The starting design is an 82-residue minibinder that lays its second and third helices against At2g42465, a MATH domain and coiled-coil domain-containing protein from Camelineae.

The target sequence used here: MGNHMETQSKNVVHDFIVDPSQEKLMHWIFQHHPETAVKFKLQNQQLRTTYMNILLGIINTLYYKPLHDLSESQLSKASKDLSDLTQVGFNLQWLRLKLRKVCFDRKNHRVSEVRIGELEKQVKKLEVMMSDVKAGLEKEKAKLKNP

The starting binder: MSFLEAFIALLELFPVLPSSRDDEAIETLFSMYDSLVEDFLDYVDGDDDDDDDDEEKKLFFAYSDAFEEEKFEYYEEKEERR

Backbone model:
Amino acid sequence: MGNHMETQSKNVVHDFIVDPSQEKLMHWIFQHHPETAVKFKLQNQQLRTTYMNILLGIINTLYYKPLHDLSESQLSKASKDLSDLTQVGFNLQWLRLKLRKVCFDRKNHRVSEVRIGELEKQVKKLEVMMSDVKAGLEKEKAKLKNP
Amino acid sequence: MSFLEAFIALLELFPVLPSSRDDEAIETLFSMYDSLVEDFLDYVDGDDDDDDDDEEKKLFFAYSDAFEEEKFEYYEEKEERR
Repeated sequence: MGNHMETQSKNVVHDFIVDPSQEKLMHWIFQHHPETAVKFKLQNQQLRTTYMNILLGIINTLYYKPLHDLSESQLSKASKDLSDLTQVGFNLQWLRLKLRKVCFDRKNHRVSEVRIGELEKQVKKLEVMMSDVKAGLEKEKAKLKNP
Repeated sequence: MSFLEAFIALLELFPVLPSSRDDEAIETLFSMYDSLVEDFLDYVDGDDDDDDDDEEKKLFFAYSDAFEEEKFEYYEEKEERR
């Protein structure tokens, strides 16, 4: 008897029916961002689950993927989904802020990669110049030893 | 006024609250923070491909991350008071 009720109760977090594997992430959302669903008034449970799964997908994209795994299409999809969720009543300023932070960090990571490449080219150029100067120095030193 | 100057002013209000647990004052501070974040997001959405303020944006994101942590700690403490 308790196992049947435990299975059903494990799937409900803040009146959302979600997969048991998502229960921890659901608790994280409402602990950190209690405002998220305050104005979300849809009662149909299939719609509630569908919209929450979209929200969880955005969080997985923005919080749990490293920057090198993020594509422009993934960020564009997250932006569109976030807009749709906002229209249906979720209060997601915190997630809009995270989206912009991730976009900013991704841009700067790419800028840093370009800058590193430029600096590596400069280092190689200076190494060649140093090799040439050292060769010239050794040639002049040899003149003094073999007059 | 830059967004960092506004954020710093907001953070300076947070520690001047007395030792009393004035939940209304703290939640008003959170409302002011929410308004500042909304203004910042409107600015960032309107400022495409501009790199001259990247340091300000970087610091704002860092300060907002820290403020969200303080907000989380506040709600944990509030739950424990129940």

The binder's second helix runs along target Gln93, Arg96, Leu97 and Arg100, meeting the leucine with hydrophobic side chains and the arginines with acidic ones. Its third helix covers target Lys101 and Phe104, then reaches a separate patch from Gln31 to Pro34. Every structure and effect on binding here is a computational prediction, not a measurement. Each variant mutates the best binder so far, called the parent sequence, and is judged against it.

With Asp34→Thr/Glu38→His/Leu41→Thr/Lys57→Ile, would the binder hold the target more firmly? Asp34 and Glu38 hydrogen-bond to target Gln93, and Glu38 also pairs with Arg96. Leu41 lies against target Arg96, Leu97 and Arg100, and Lys57 against Phe104. No, the predicted hold is far weaker, and no reliable pose emerges. Losing a salt bridge and a central hydrophobic side chain together is a plausible cause.

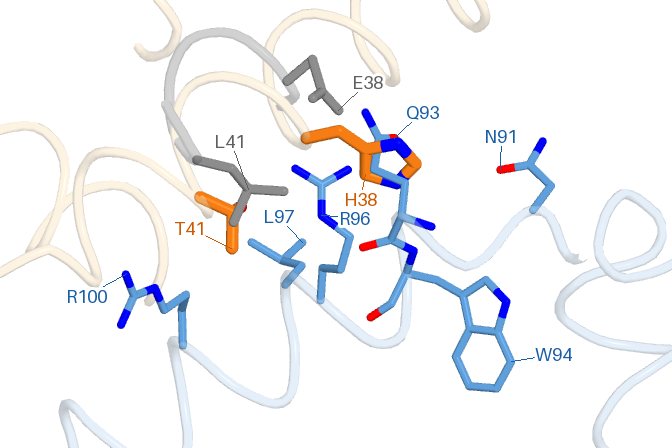
Leu41→Thr/Glu38→His overlaid on the parent's pose, with old side chains gray, new ones orange, and target residues including Gln93, Arg96 and Leu97 blue. These views use one predicted model apiece and draw its polar contacts as dashes; a bond that most other predictions lack is treated as absent in the text.

Does Asp54→Ser/Phe61→Gln make a better binder? Asp54 touches target Phe104 and forms a salt bridge with Lys107, while Phe61 nestles among target Leu97, Arg100, Lys101 and Phe104. No, it is predicted to be much worse and cannot be placed with confidence. Arginine and lysine have long hydrocarbon stems, so the site around Phe61 is greasier than its charges suggest and probably suits glutamine poorly.

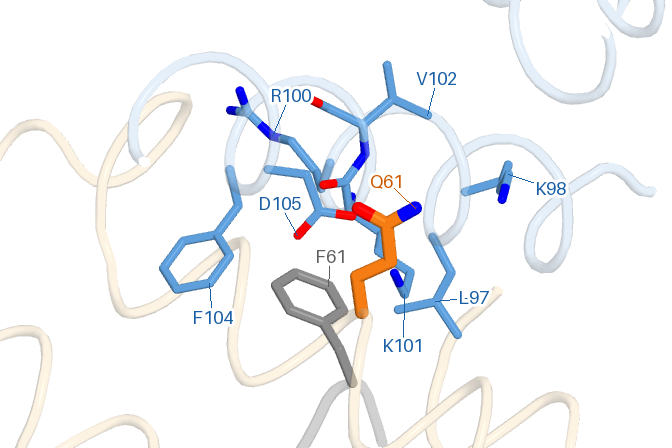
Phe61→Gln on the parent's pose, among target Leu97, Arg100, Lys101 and Phe104.

Would Lys57→Ile/Phe72→Tyr be preferred over the parent sequence? Both sit on the third helix, Lys57 against target Phe104 and Phe72 against target Gln31 and His32. No, the parent is predicted to bind far better, and the variant has no dependable pose. Branched isoleucine may fit the target's ring less well than flexible lysine, though this pair cannot separate the two mutations.

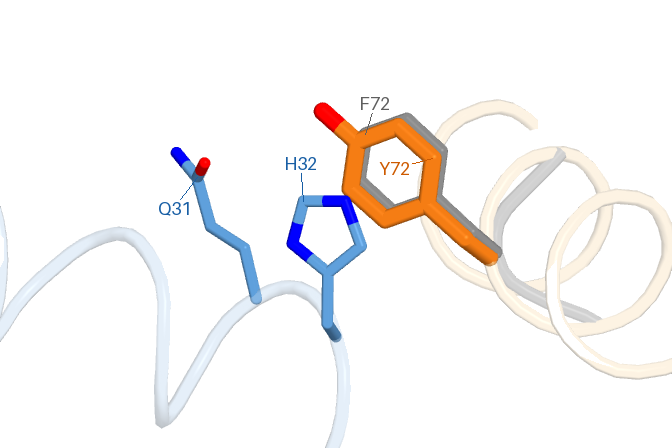
Phe72→Tyr overlaid on the parent's pose beside target Gln31 and His32.

Is Val44→Leu/Tyr75→Arg likely to make the binder stickier? Val44, on the second helix, rests on target Arg100, and Tyr75, on the third, rests on target Pro34. Yes, it is predicted to be stickier, and it becomes the parent sequence. Leu44 keeps the contact with Arg100 and adds a backbone hydrogen bond to it, while Arg75 still meets Pro34. Leucine's longer reach and greater liking for helices may help, but either mutation could be responsible.

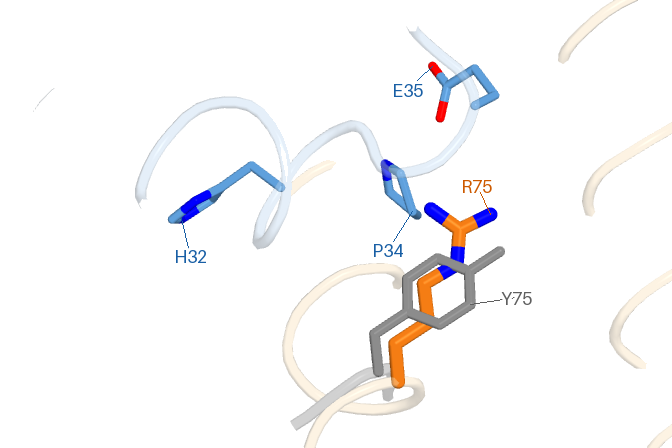
Tyr75→Arg with target His32, Pro34 and Glu35.

Would Val37→Gly/Asp45→Glu give a firmer grip? In the second helix, Val37 fits against target Gln93 and Leu97, and Asp45 forms a salt bridge with target Arg100. No, the computed grip is far looser, with no trustworthy pose. Glycine removes the packing side chain and tends to destabilize helices, which seems the larger disturbance, although the longer glutamate could also misplace its charge.

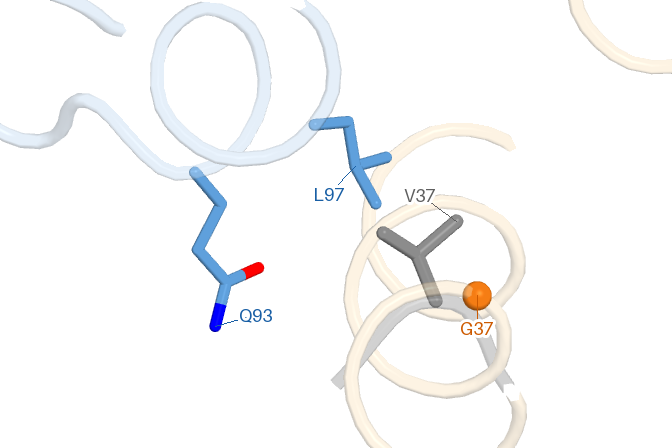
Val37→Gly beside target Gln93 and Leu97.

Does Pro18→Arg/Asp34→Ser/Asp65→Glu/Phe72→Tyr improve the binder? Pro18, in the first helix, has no lasting target contact, and Asp34 makes a backbone hydrogen bond with target Gln93. Asp65 only grazes target Lys101 in this parent, and Phe72 lies on target Gln31 and His32. Yes, predicted binding improves, and all four mutations are carried forward. Ser34 keeps the backbone bond and adds another hydrogen bond to Gln93. Glu65 packs against target Lys101 and forms salt bridges with it and Lys98, Tyr72 keeps the old ring's contacts, and Arg18 stays out of the interface. Glutamate's extra carbon plausibly brings its charge within reach of both lysines, though no mutation is tested alone.

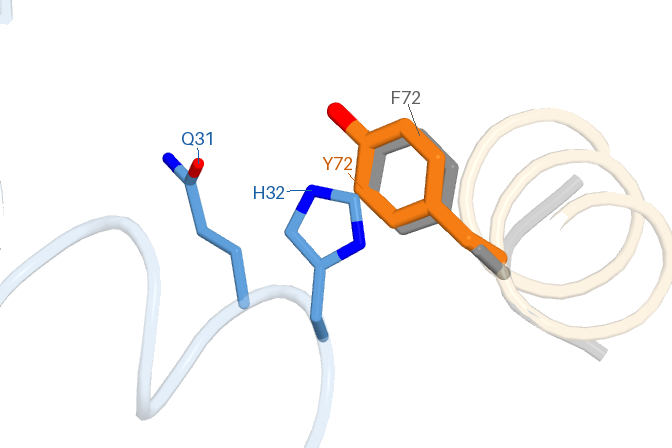
Phe72→Tyr next to target Gln31 and His32.

Would Glu38→Lys/Leu44→Asn engage the target better than this new parent sequence? Glu38 bonds to target Gln93 and Arg96, and Leu44 holds target Arg100. No, the parent is favored by a wide predicted margin, and the variant's placement is uncertain. Lysine probably turns attraction to Arg96 into repulsion, while asparagine offers Arg100 less hydrophobic surface.

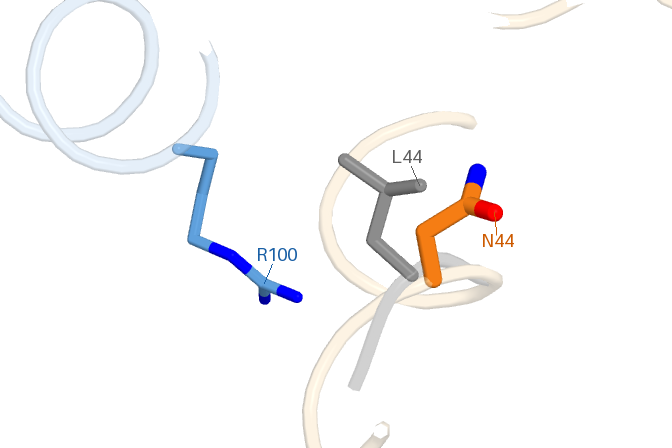
Leu44→Asn laid onto the parent's pose near target Arg100.

Is Asp39→Ser/Asp54→Asn likely to add stickiness? Asp39 has no regular partner on the target, and Asp54 now touches only target Phe104. No, predicted binding is about the same, so the parent sequence stays. Asn54 still meets Phe104, and binder Asp49 picks up a salt bridge with target Lys107. The charge at position 54 appears dispensable here.

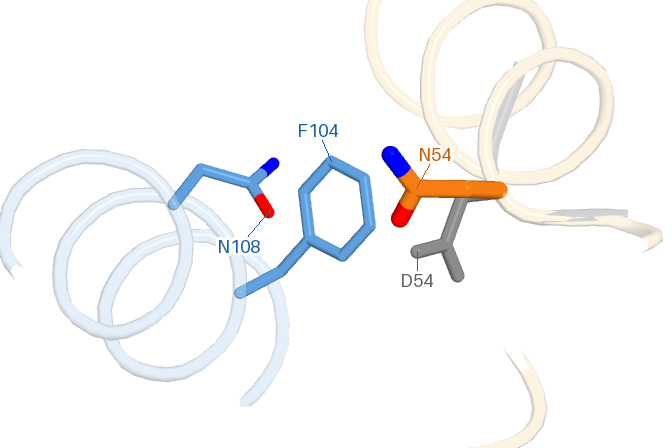
Asp54→Asn with target Phe104 and Asn108.

Would the binder hold on more tightly with Leu44→Glu/Asp48→Tyr/Lys58→Arg/Arg75→Ser? Leu44, Lys58 and Arg75 contact target Arg100, Phe104 and Pro34 respectively, while Asp48 sits in a loop without a steady partner. No, the modelled hold is much weaker. The binder shifts, and none of the new residues keeps a stable target contact. Disturbing widely spaced supports at once may be what unseats it.

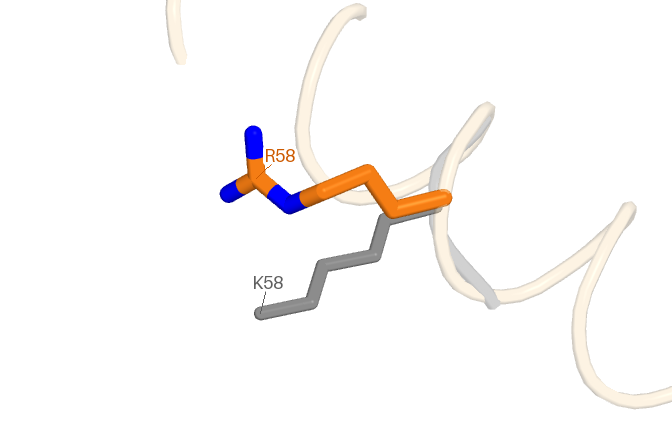
Lys58→Arg with the parent laid onto the variant's pose, and no target residue near enough to draw.

Does Glu38→Asp/Ser64→Leu/Glu68→Leu/Arg75→Leu yield a better binder? Glu38 links to target Gln93 and Arg96, and Arg75 rests on target Pro34. Ser64 and Glu68 merely brush target Leu97 and His33. No, it is predicted to be far worse. Leu64 packs against target Leu97, Leu75 against His32 and Pro34, and Leu68 finds no partner, while binder Tyr72 trades target Gln31 for His33. Asp38 keeps Gln93, but the salt bridges to target Arg96 and Lys98 disappear, as does the contact between binder Phe61 and target Leu97. The added hydrophobic contacts apparently cannot repay those losses.

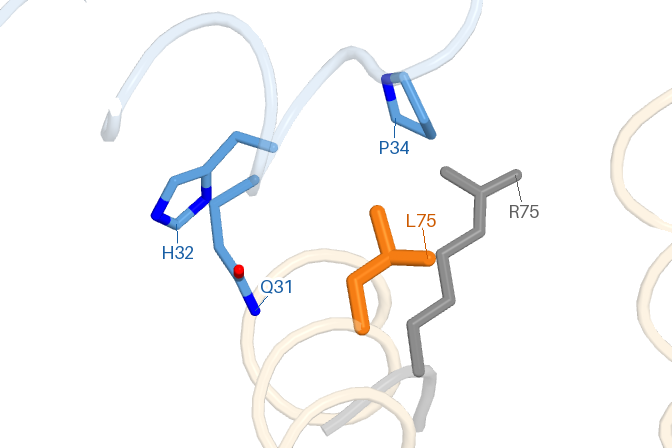
Arg75→Leu with target Gln31, His32 and Pro34.

Would Ser34→Thr/Leu41→Met/Lys57→Val/Phe61→Tyr be favored over the parent sequence? Ser34 bonds to target Gln93 and Lys57 leans on target Phe104, while Leu41 and Phe61 share the central surface around target Leu97 and Arg100. No, the parent is expected to bind far better, and the variant finds no convincing pose. Several of these swaps look mild, which suggests that exact shape matters as well as chemical class.

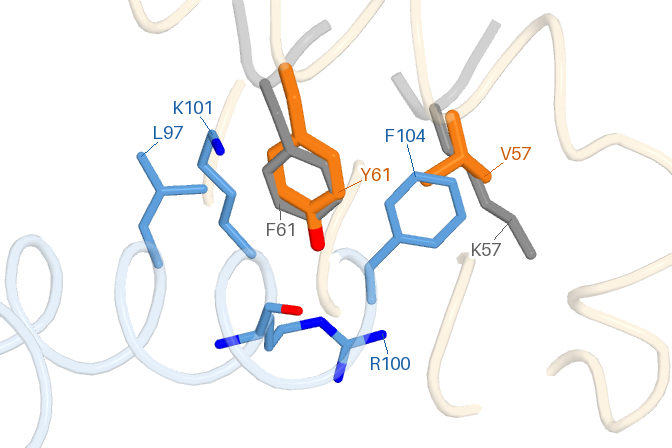
Phe61→Tyr/Lys57→Val with target Leu97, Arg100, Lys101 and Phe104.

Should Asp48→Pro/Arg82→Gln make the binder stickier? Asp48 lies in the loop between the binding helices and Arg82 ends the chain, neither in steady contact with the target. No, computed binding is essentially unchanged, and the parent is kept. The new residues also stay clear of the target, which probably explains the tolerance.

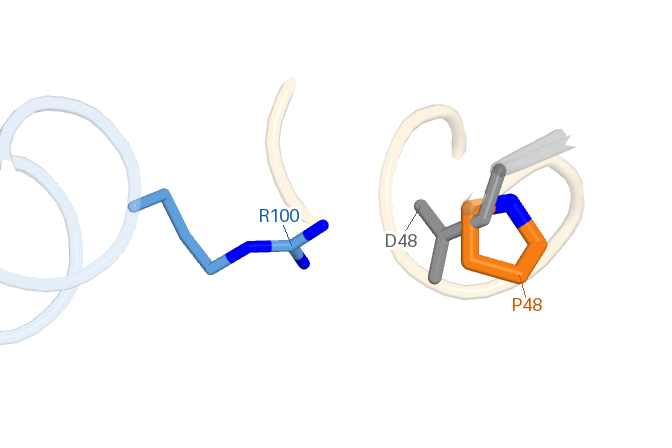
Asp48→Pro shown with target Arg100.

Would Asp51→Tyr/Asp54→Trp/Lys58→Leu/Phe61→Gln strengthen the hold? Loop residue Asp51 skims target Lys107, and the other three gather around target Phe104, with Phe61 also reaching Leu97, Arg100 and Lys101. No, the predicted hold is far weaker and the pose unresolved. As in the earlier Gln61 variant, loss of the central ring is a likely cause, and new hydrophobic residues nearby do not rescue it.

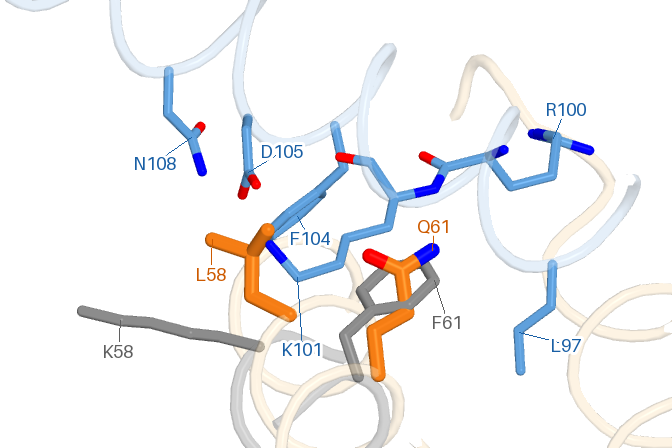
Phe61→Gln/Lys58→Leu on the parent's pose, with target residues including Leu97, Lys101 and Phe104.

Is the binder better with Leu41→Ala/Asp45→Val/Asp51→Tyr/Tyr72→His? Leu41 covers target Arg96, Leu97 and Arg100, and Asp45 pairs with that last arginine. Asp51 lightly touches target Lys107, and Tyr72 sits on target Gln31 and His32. No, it is computed to be much worse, with no clear docking position. Shrinking Leu41 and removing the charge of Asp45 probably deprives Arg100 of both packing and a salt bridge.

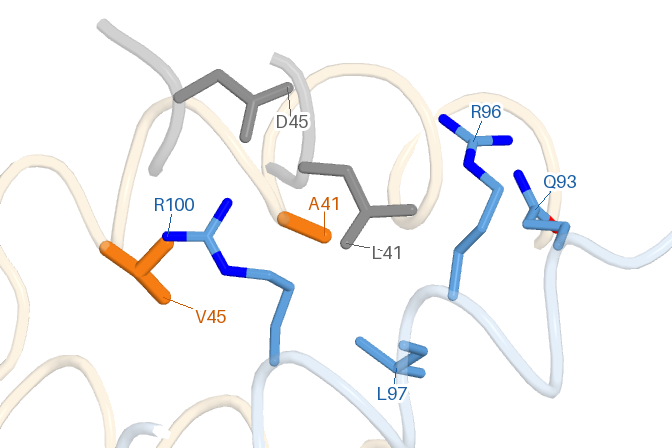
Leu41→Ala/Asp45→Val overlaid on the parent's pose by target Gln93, Arg96, Leu97 and Arg100.

Would Ser20→Ala/Asp48→Glu outdo the parent sequence? Neither Ser20, in the first helix, nor Asp48, in the loop, consistently touches the target. No, the parent is predicted to bind far better. The new residues make no steady contact either, and binder Asp52 gains one with target Lys107. The contacts do not explain this result.

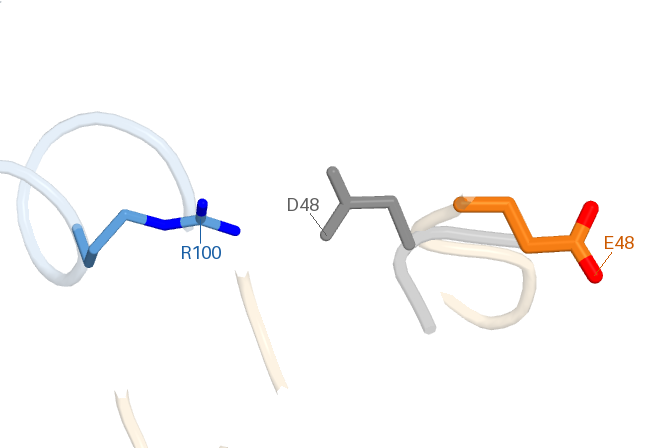
Asp48→Glu shown with target Arg100.

Is Ser34→Gly/Asp54→Trp/Tyr72→Trp/Arg75→Met likely to be stickier? Ser34 bonds to target Gln93, Asp54 touches target Phe104, and Tyr72 and Arg75 cover target Gln31, His32 and Pro34. No, it is predicted to bind about equally well and is not carried forward. Trp54 packs against target Phe104 and Asn108 and hydrogen-bonds to the latter. Gly34 retains only the backbone bond, Trp72 touches only His32, and Met75 stays on Pro34. Gains and losses may cancel at these peripheral positions.

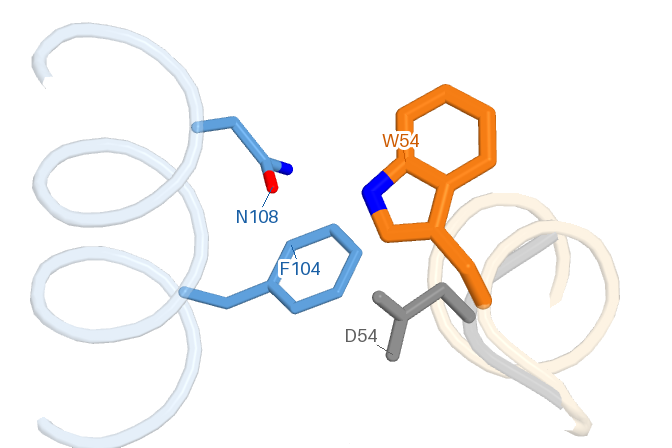
Asp54→Trp beside target Phe104 and Asn108.

With Phe61→Tyr/Glu68→Ser, would the binder cling more firmly? Phe61 sits between target Leu97, Arg100, Lys101 and Phe104, whereas Glu68 hardly reaches target His33. No, modelled binding is far weaker, and no pose is reliable. Both Tyr61 variants fare badly, hinting that this site cannot accommodate the added hydroxyl, though each carries other mutations.

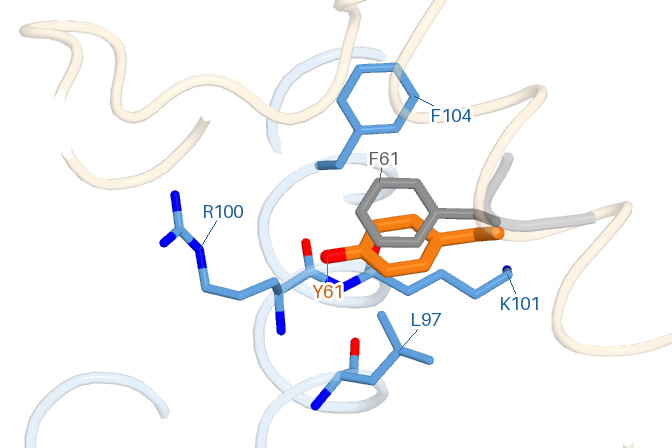
Phe61→Tyr laid onto the parent's pose among target Leu97, Arg100, Lys101 and Phe104.

Does Leu44→Thr/Asp48→Glu make this a better binder? Leu44 packs against target Arg100 and shares a backbone hydrogen bond with it, while Asp48 has no fixed partner. No, the prediction is much worse, without a credible pose. Short, branched threonine may suit the helix and Arg100 poorly, but Glu48 also appears in another poor variant, so the blame remains open.

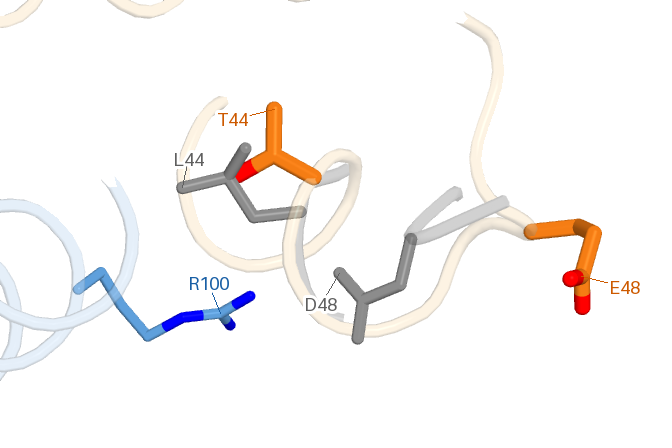
Leu44→Thr/Asp48→Glu on the parent's pose near target Arg100.

Would Phe40→Val/Leu41→Trp/Asp54→Trp/Glu68→Asp be preferred for engaging the target? Phe40 and Leu41 both press on target Leu97, with Leu41 also meeting Arg96 and Arg100. Asp54 touches target Phe104, and Glu68 grazes target His33. No, the parent's predicted binding is far better, and the variant cannot be confidently placed. Since Trp54 is tolerated in another variant, a gap at position 40 and crowding at 41 are likelier causes.

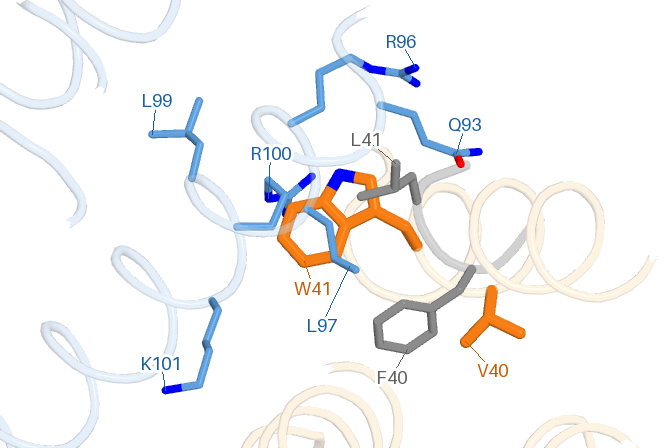
Leu41→Trp/Phe40→Val overlaid on the parent's pose, with target residues including Arg96, Leu97 and Arg100.

The best design overall combines Val44→Leu/Tyr75→Arg with Pro18→Arg/Asp34→Ser/Asp65→Glu/Phe72→Tyr. It is predicted to bind far better than the starting design, through a confidently modelled interface.

Its sequence: MSFLEAFIALLELFPVLRSSRDDEAIETLFSMYSSLVEDFLDYLDGDDDDDDDDEEKKLFFAYSEAFEEEKYEYREEKEERR

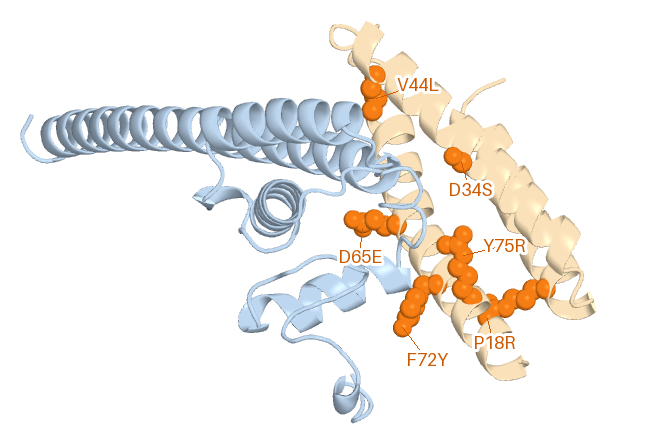
The final complex, with the target pale blue, the binder pale orange, and side chains that differ from the start as orange spheres.

For this target, the predictions favor a closely fitted hydrophobic center. Binder Val37, Phe40, Leu41, Leu44 and Phe61 together cover target Leu97, Phe104 and the neighboring arginines and lysine, with binder Lys57 and Lys58 also lying against Phe104. Around that center they favor acids that reach the target's positive charges: Glu38 for Arg96, Asp45 for Arg100, and Glu65 for Lys98 and Lys101.

The edges look more forgiving. The favored designs have a small residue at binder position 34 beside target Gln93, an aromatic ring at 72 against target His32, and a long side chain at 75 over target Pro34, while position 54 accepts aspartate, asparagine or tryptophan. Because mutations always come in groups, these preferences are inferences, and even changes outside the interface can be costly. The predictions argue most consistently against adding polarity at position 61, reshaping Leu41, making position 44 polar, replacing Lys57 with a branched hydrophobic residue, and shortening or reversing the charge of Glu38.